How do you get a protein to hold on to a surface that is crowded with charge? The site we are looking at, on a RidA family protein from an Atribacteria bacterium, scatters a few hydrophobic side chains among lysines, an arginine and several carboxylates. Water already serves those charged groups well, so a binder has to repay whatever solvation it takes away.

Here is the target: METDLAPKPQGFYSQAVQVDNLIFTSRQLPIVPDSGEFIKGDIKKQTIQVLENIKAILESTGSSLENIIKTTIFIRDISQWKVVNRIYAGYFKKGIPPARSVIAAADIHNGANIEMEVIAYLK

And here is our starting design, a helical minibinder of 87 residues: GEKEKKFEKLALELKDDMKKLAKRFLEKGDDDYYYYFSEYYSALRAAFFSLSKEDRKKNRKRQEEFEELMYALLDEIEERRERRRAQ

Computed backbone of the complex, before any changes:
């Protein structure tokens, strides 16, 4: 499963895979899909771009953010969690909040400060 | 082409809609602004990526101007929210 509205895979993996009615995304980075450039510096812009990439992947399959059942968030500096969480909460206001794991990661590809992956259902 | 004209029109309409919505959030303190801005951004991105690769290159500046406005409005809303919480 793949959409041009999210970054193309740059290795041996899929953007997302479907098993039965479940969709599993790869970890999404704060990459602008059209240019392939990483958003630098600003944790707020990075968080928004990661969420928009995930949203695009899910919508390309007929799913949506509202259908997410699990999120896993990798953050390089846990002191930034408050800002990230406010944006996250804004994206997930409807329905039952997904199950969530937040992991402090020592290093993220190309020095990004955040990445995220999700499991969602497809009706 | 027709898709490019649709993208240009949508970009202008959604920029105006974002400004109106930001004004509401600044005045009333509504907390749904990320959700609604995401809906506008996703609609414009869908229109942008419906364009050919050549037309995307020609229209990249318009896409970037929308994004810059969105980030600026979000920053303004966040600054207002922080001031209200400090009072």
């Amino acid at each position: 499963m793949e959409t041009d509205l999210a970054p193309k895979p740059q290795g041996f993996y899929s953007q997302a895979v479907q098993v039965d009615n479940l969709i599993f995304t790869s970890r999404q980075l704060p990459i602008v899909p059209d240019s392939g450039e990483f958003i630098k510096g600003d944790i707020k812009k990075q968080t928004i771009q990661v969420l928009e990439n995930i949203k695009a992947i899910l919508e390309s399959t007929g799913s949506s953010l509202e259908n997410i059942i699990k999120t896993t968030i990798f953050i390089r500096d846990i002191s930034q969690w408050k800002v990230v969480n406010r944006i996250y909460a804004g994206y997930f206001k409807k329905g039952i909040p997904p199950a969530r794991s937040v992991i402090a990661a020592a290093d993220i590809h190309n020095g990004a400060n955040i990445e995220m992956e999700v499991i969602a259902y497809l009706k | 082409g027709e898709k490019e004209k649709k993208f240009e029109k949508l970009a202008l309409e959604l920029k105006d809609d974002m400004k109106k919505l930001a004004k509401r959030f600044l005045e009333k303190g509504d907390d749904d602004y990320y959700y609604y801005f995401s809906e506008y951004y996703s609609a414009l991105r869908a229109a942008f990526f419906s364009l050919s690769k050549e037309d995307r290159k020609k229209n990249r500046k318009r896409q970037e101007e929308f994004e810059e406005l969105m980030y600026a409005l979000l920053d303004e809303i966040e600054e207002r929210r922080e001031r209200r919480r400090a009072q």

Every structure and effect on binding here is a computed guess, presumably reasonable, but not a measurement. The binder meets the target mainly through its second and third helices. Each mutant is built on the best design so far, which I call the parent.

We begin with Y35W/R60Q, and the binder bearing it is predicted to engage the target less tightly than the parent does. On helix 2, tryptophan rests against the target's Lys94 just as tyrosine did. On helix 3, neutral glutamine gives up the arginine's salt bridge to the target's Asp34, and the binder's Arg45 also loses its bridge to target Glu52. Lost charge pairing is a plausible cause, though we cannot separate the edits.

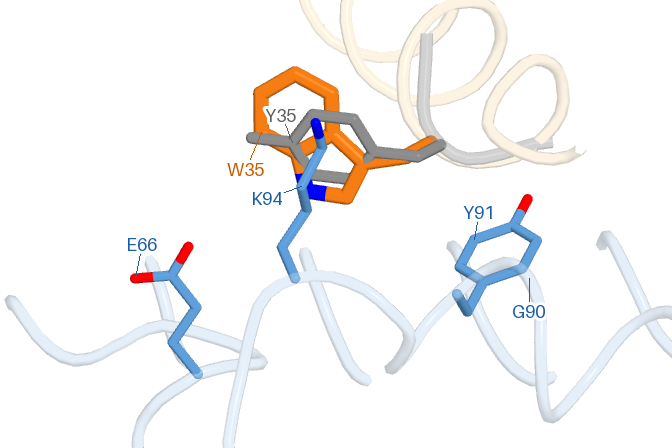
Here is Y35W near target Gly90, Tyr91 and Lys94, with the old side chain gray, the new one orange and the target's residues blue. Each close-up shows one of several predicted models, with close polar atoms joined by dashes; a bond that most other predictions lack is treated as absent in the text.

Y34F may render the binder less potent than the parent in predicted binding. Without its hydroxyl, this helix 2 ring still lies against the target's Ile87, Gly90 and Tyr91, so its own contacts don't explain the result. The cost may be indirect, since the binder's Asp32 loses its salt bridge to target Lys93.

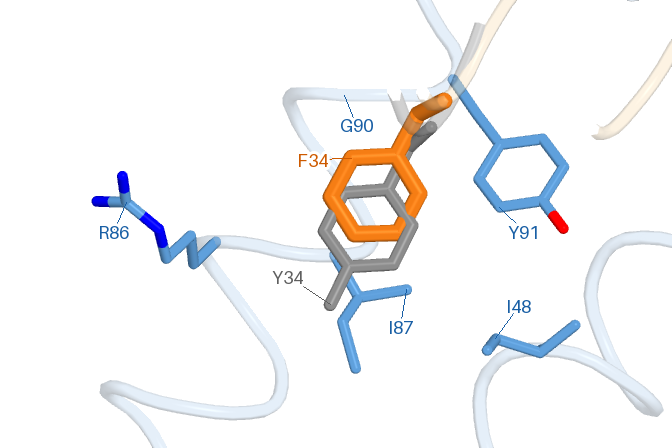
Y34F is shown among the target's Ile87, Gly90 and Tyr91.

When we assess Y35E/S42N, the mutant is predicted to bind far less strongly than the parent. In the parent, Tyr35 leans on target Lys94, and Ser42 hydrogen-bonds to target Glu52 and Lys55. Removing the ring and enlarging the serine could disturb both patches, but the mutant cannot be placed reliably on the target, so that remains conjecture.

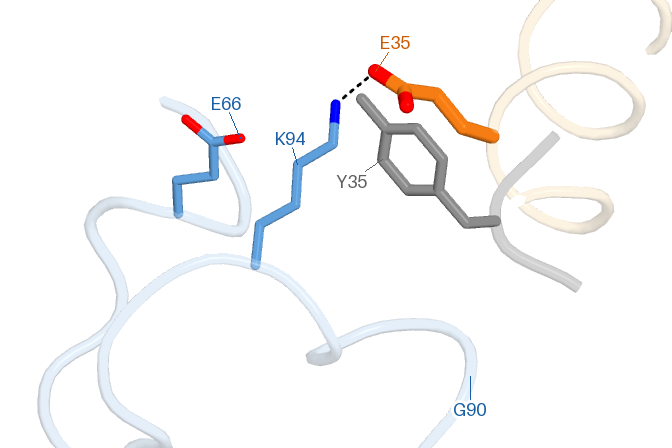
Y35E appears beside the target's Glu66, Gly90 and Lys94.

The binder bearing E39D/Y71V is expected to hold the target far less tightly than the parent does. Both edits shorten a side chain that had a partner: Glu39 pairs with target Lys55, and Tyr71, on helix 3, covers target Lys45 and Ile48. Perhaps the replacements cannot reach, though the modelled complex is too uncertain to tell.

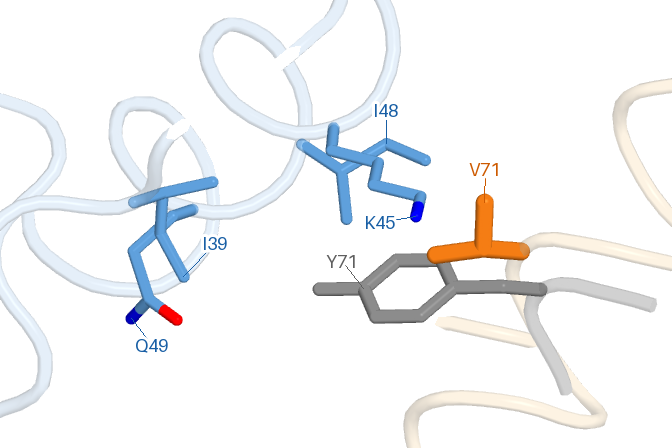
Y71V is drawn with the target's Lys45, Ile48 and Gln49.

R56H/L74A may leave the binder far less potent than the parent, by prediction. Histidine, shorter and mostly neutral, is an unlikely substitute for Arg56 in its salt bridge to target Asp34. The binder's Leu74 only grazes target Ile48, though it might support the binder's own fold. With no dependable placement for this mutant, I can't divide the blame.

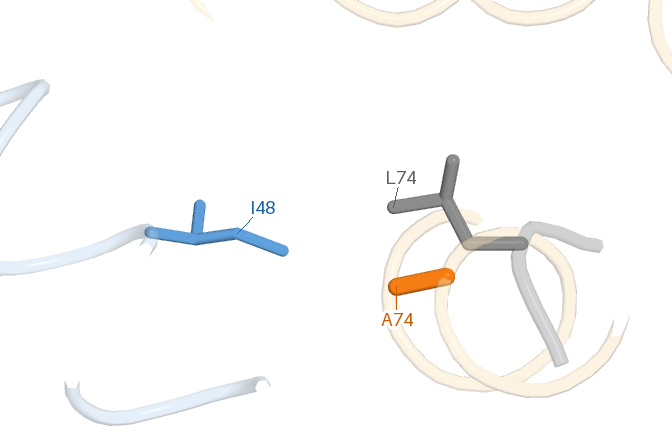
L74A is shown near target Ile48, with the mutant laid onto the parent's pose.

Assessed on its own, F49W gives a mutant computed to bind less strongly than the parent. The binder's Phe49 nestles among the target's loop residues Asp4, Leu5, Pro33 and Asp34. An indole may be too bulky there, but the prediction does not settle where this mutant sits.

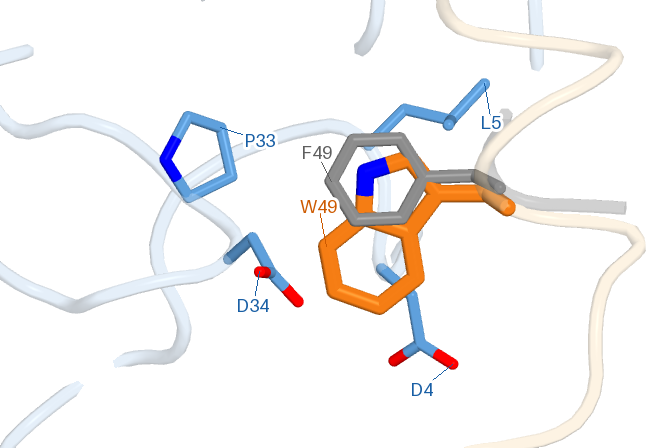
F49W appears with the target's Asp4, Leu5, Pro33 and Asp34.

The binder bearing E64K/E78D is predicted to engage the target more tightly than the parent does. Both edits are on helix 3. Where Glu64 had no lasting partner, lysine finds the target's Glu37. Glu78 paired with target Arg86, and the shorter aspartate bridges to target Lys44 as well. Either new pairing could account for the gain, and we carry both edits forward.

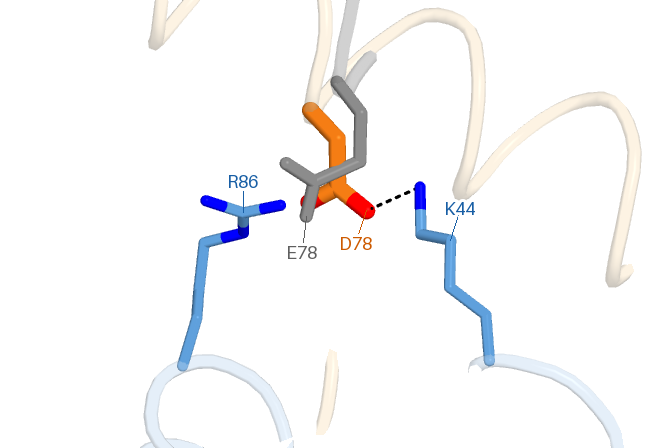
E78D is shown with the target's Lys44 and Arg86.

E82D may make the binder more potent than this new parent in computed binding. Either acid forms a salt bridge with target Arg86. Elsewhere, the binder's Arg81 comes to rest against that same arginine, while its Glu68 loses a bridge to target Lys45. The contacts offer no clear explanation, although a shorter side chain may have less freedom to lose on binding. This edit stays.

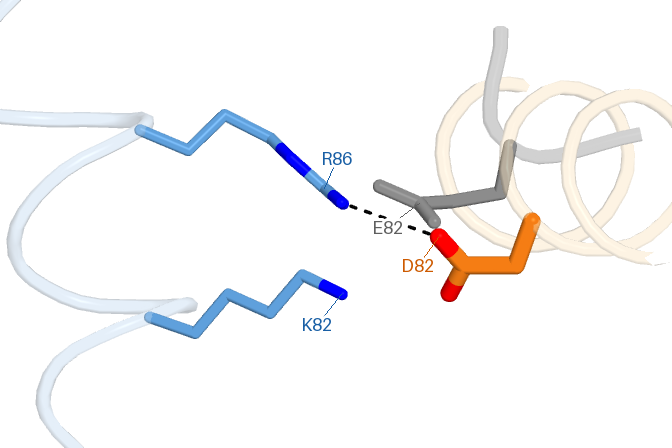
E82D is drawn beside the target's Lys82 and Arg86.

For F49Y/R85E, the prediction is stronger binding than the parent's. Tyrosine keeps the phenylalanine's contacts with target Leu5, Pro33 and Asp34. Near the end of helix 3, an arginine with no stable partner becomes a glutamate that bridges to target Lys82 and Arg86, and the binder's Asp82 picks up that lysine too. The charge reversal is the tempting explanation, but it is not tested alone. Both edits join the parent.

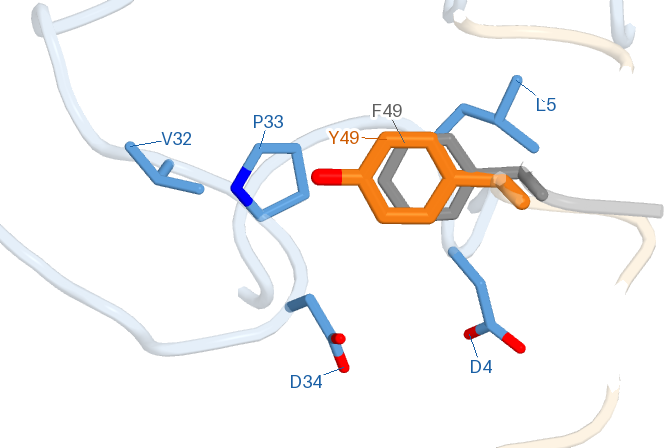
F49Y appears among the target's Leu5, Pro33 and Asp34.

With Y34F/Y41M, the binder is modelled as engaging the target far less tightly than the parent does. Phe34 retains the tyrosine's contacts with target Arg86 and Ile87 and adds Gly90. Further along helix 2, Tyr41 lay across target Ile48 and Glu52, whereas methionine merely brushes the glutamate. That suggests trouble at position 41, though this pair alone cannot establish it.

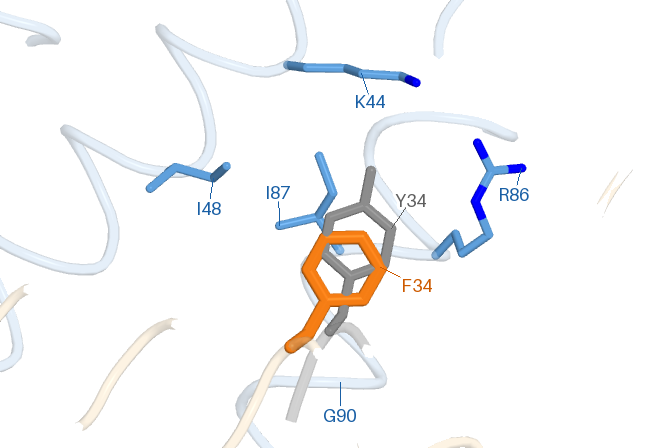
Y34F is shown with the target's Arg86, Ile87 and Gly90.

Y41M by itself may render the binder far less potent than the parent, according to the prediction. Methionine touches target Glu52 but loses Ile48, and although the binder's Phe37 now reaches that isoleucine, it evidently does not compensate. So this edit suffices for a large loss. I infer that a broad, rigid ring covers this stretch of target helix better than a flexible chain does.

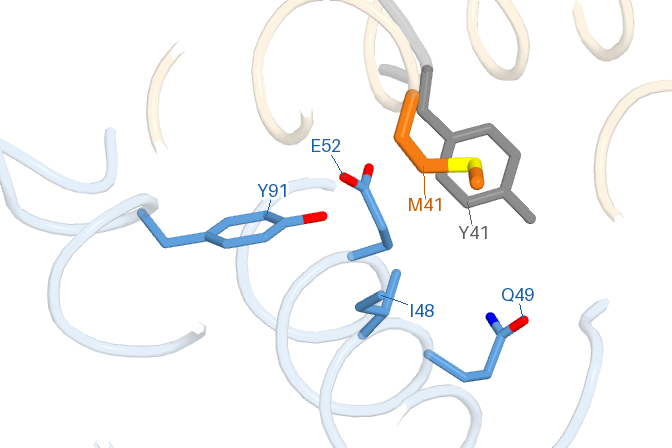
Y41M is drawn near the target's Ile48, Gln49 and Glu52.

When we assess R45F/Y49V, we find weaker predicted binding than the parent's. The binder's Arg45 paired with target Glu52 and hydrogen-bonded to the backbone of target Leu5. Phenylalanine can do neither, and instead settles against target Leu5, Pro33 and Asp34. That was Tyr49's patch, of which the small valine keeps only the leucine. The new packing apparently does not repay what is lost.

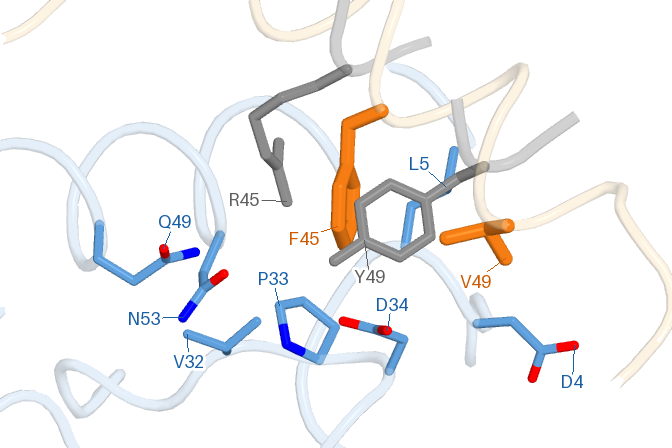
R45F/Y49V appears with the target's Leu5, Pro33 and Asp34.

The binder bearing Y34T/Y41F is expected to engage the target about as tightly as the parent does. Phe41 preserves the contacts with target Ile48 and Glu52, which fits the idea that the ring matters more there than the hydroxyl. Thr34 gives up target Ile87 but stays against Arg86 and hydrogen-bonds to its backbone. The edits might each be neutral or might offset each other, and we keep the parent.

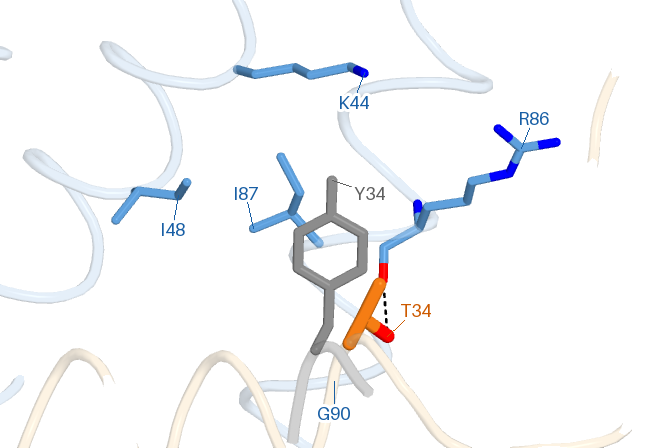
Y34T is shown beside the target's Arg86, Ile87 and Gly90.

Y35G/S38A may lower the binder's predicted potency relative to the parent. Tyr35 lay along target Gly90, Lys93 and Lys94, with a hydrogen bond to the last, and glycine keeps almost none of this. It may also loosen the helix. Ala38 still meets target Tyr91 as serine did, so I suspect the glycine, without being able to isolate it.

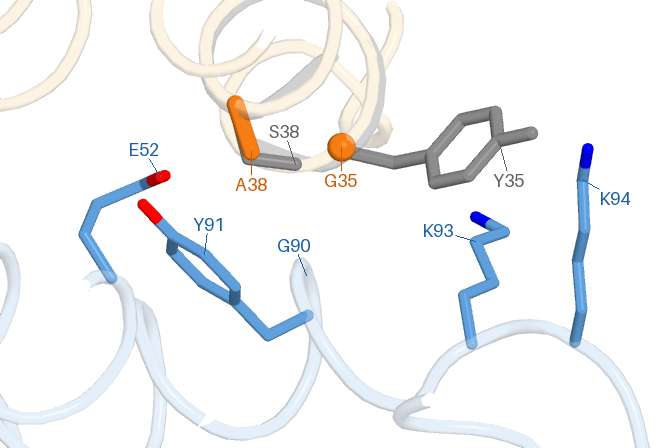
Y35G/S38A is drawn with the target's Gly90, Tyr91, Lys93 and Lys94.

Turning to D32Y/Y49K, the mutant is computed to bind far less strongly than the parent. In the binder's loop, Tyr32 still touches target Lys93 but lacks the aspartate's salt bridge. Lys49 gains a bridge to target Asp34 and contacts Asp4 and Leu5, yet loses the ring's hold on Pro33. A new ion pair, it seems, need not make up for lost packing and a broken pair elsewhere.

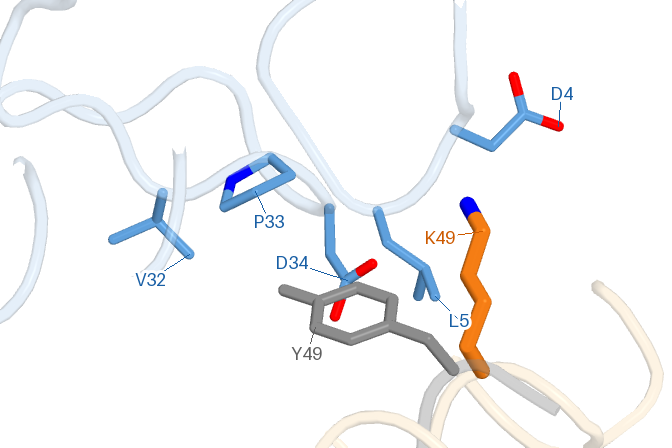
Y49K appears among the target's Asp4, Leu5, Pro33 and Asp34.

The binder bearing D78E/R81N is predicted to grip the target far less tightly than the parent does. Asp78 bridged to target Lys44 and Arg86, while glutamate, with the same charge, hardly meets either. Asn81 removes a positive charge near target Arg86, but also the packing against it, and the binder's Asp82 and Glu85 lose salt bridges too. This network probably depends on geometry as well as charge.

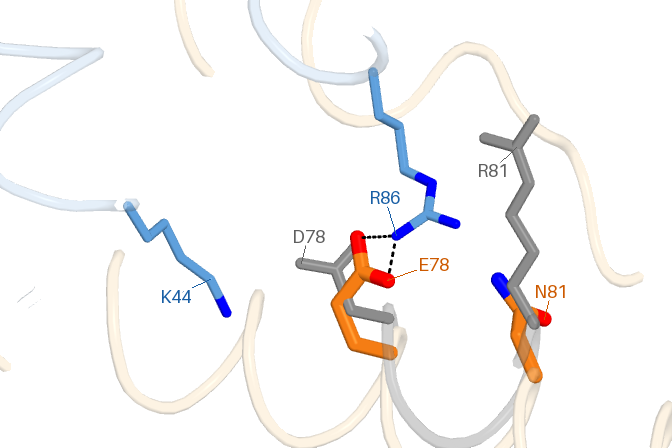
D78E/R81N is shown with the target's Lys44 and Arg86.

Y49F/Y71Q may render the binder far less potent than the parent in modelled binding. Phe49 still covers target Leu5, Pro33 and Asp34, whereas Gln71 keeps target Lys45 but loses Ile48. A polar amide is plausibly a poor partner for that isoleucine. The valine mutant also lacked this ring and fared badly, though both came with a second edit.

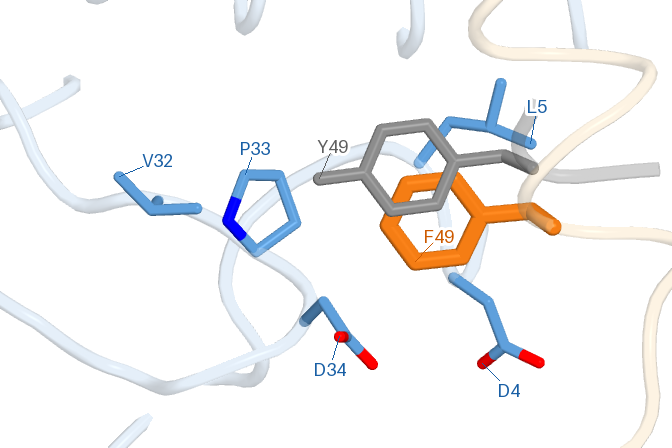
Y49F is drawn beside the target's Asp4, Leu5, Pro33 and Asp34.

Our best design therefore carries F49Y/E64K/E78D/E82D/R85E, and it is predicted to bind far more strongly than the starting design, with a confidently modelled interface.

Here is its sequence: GEKEKKFEKLALELKDDMKKLAKRFLEKGDDDYYYYFSEYYSALRAAFYSLSKEDRKKNRKRQKEFEELMYALLDEIDERRDRREAQ

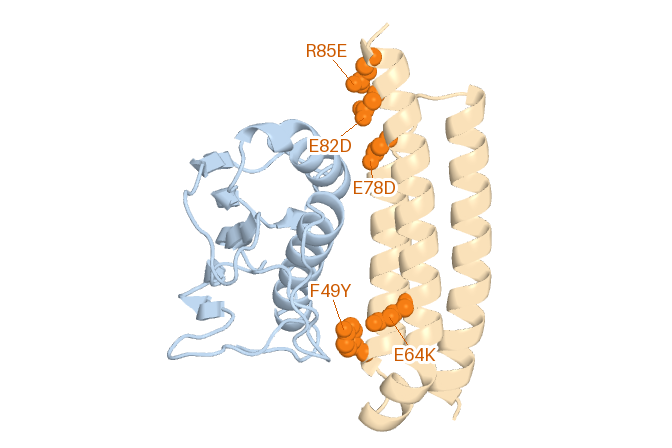
The whole final complex has the target in pale blue and the binder in pale orange, with side chains that differ from the start as orange spheres.

So what does this target want? Along helix 3, the predictions favor acids facing the target's Lys44, Lys82 and Arg86: aspartate at binder positions 75, 78 and 82, and glutamate at 85. Of these, only the preference for aspartate at 82 is shown in isolation. Lysine at 64 arrives with an improvement, but its salt bridge does not persist in the final complex. Elsewhere, the favored design matches binder Asp32 to target Lys93, binder Glu39, Ser42 and Arg45 to the target's Glu52 and Lys55 patch, and binder Arg56 and Arg60 to target Asp34.

Between the charges, the predictions favor rings. The clearest case is binder position 41, where tyrosine, or apparently phenylalanine, covers target Ile48 and Glu52. Tyrosine suits 35 and 71, and tyrosine or phenylalanine suits 49. At 34, tyrosine does better than phenylalanine, though threonine is tolerated alongside Y41F. The things to avoid, on these predictions, are methionine at 41, tryptophan at 49, and combinations that strip the rings from 35, 49 or 71 or break established salt bridges.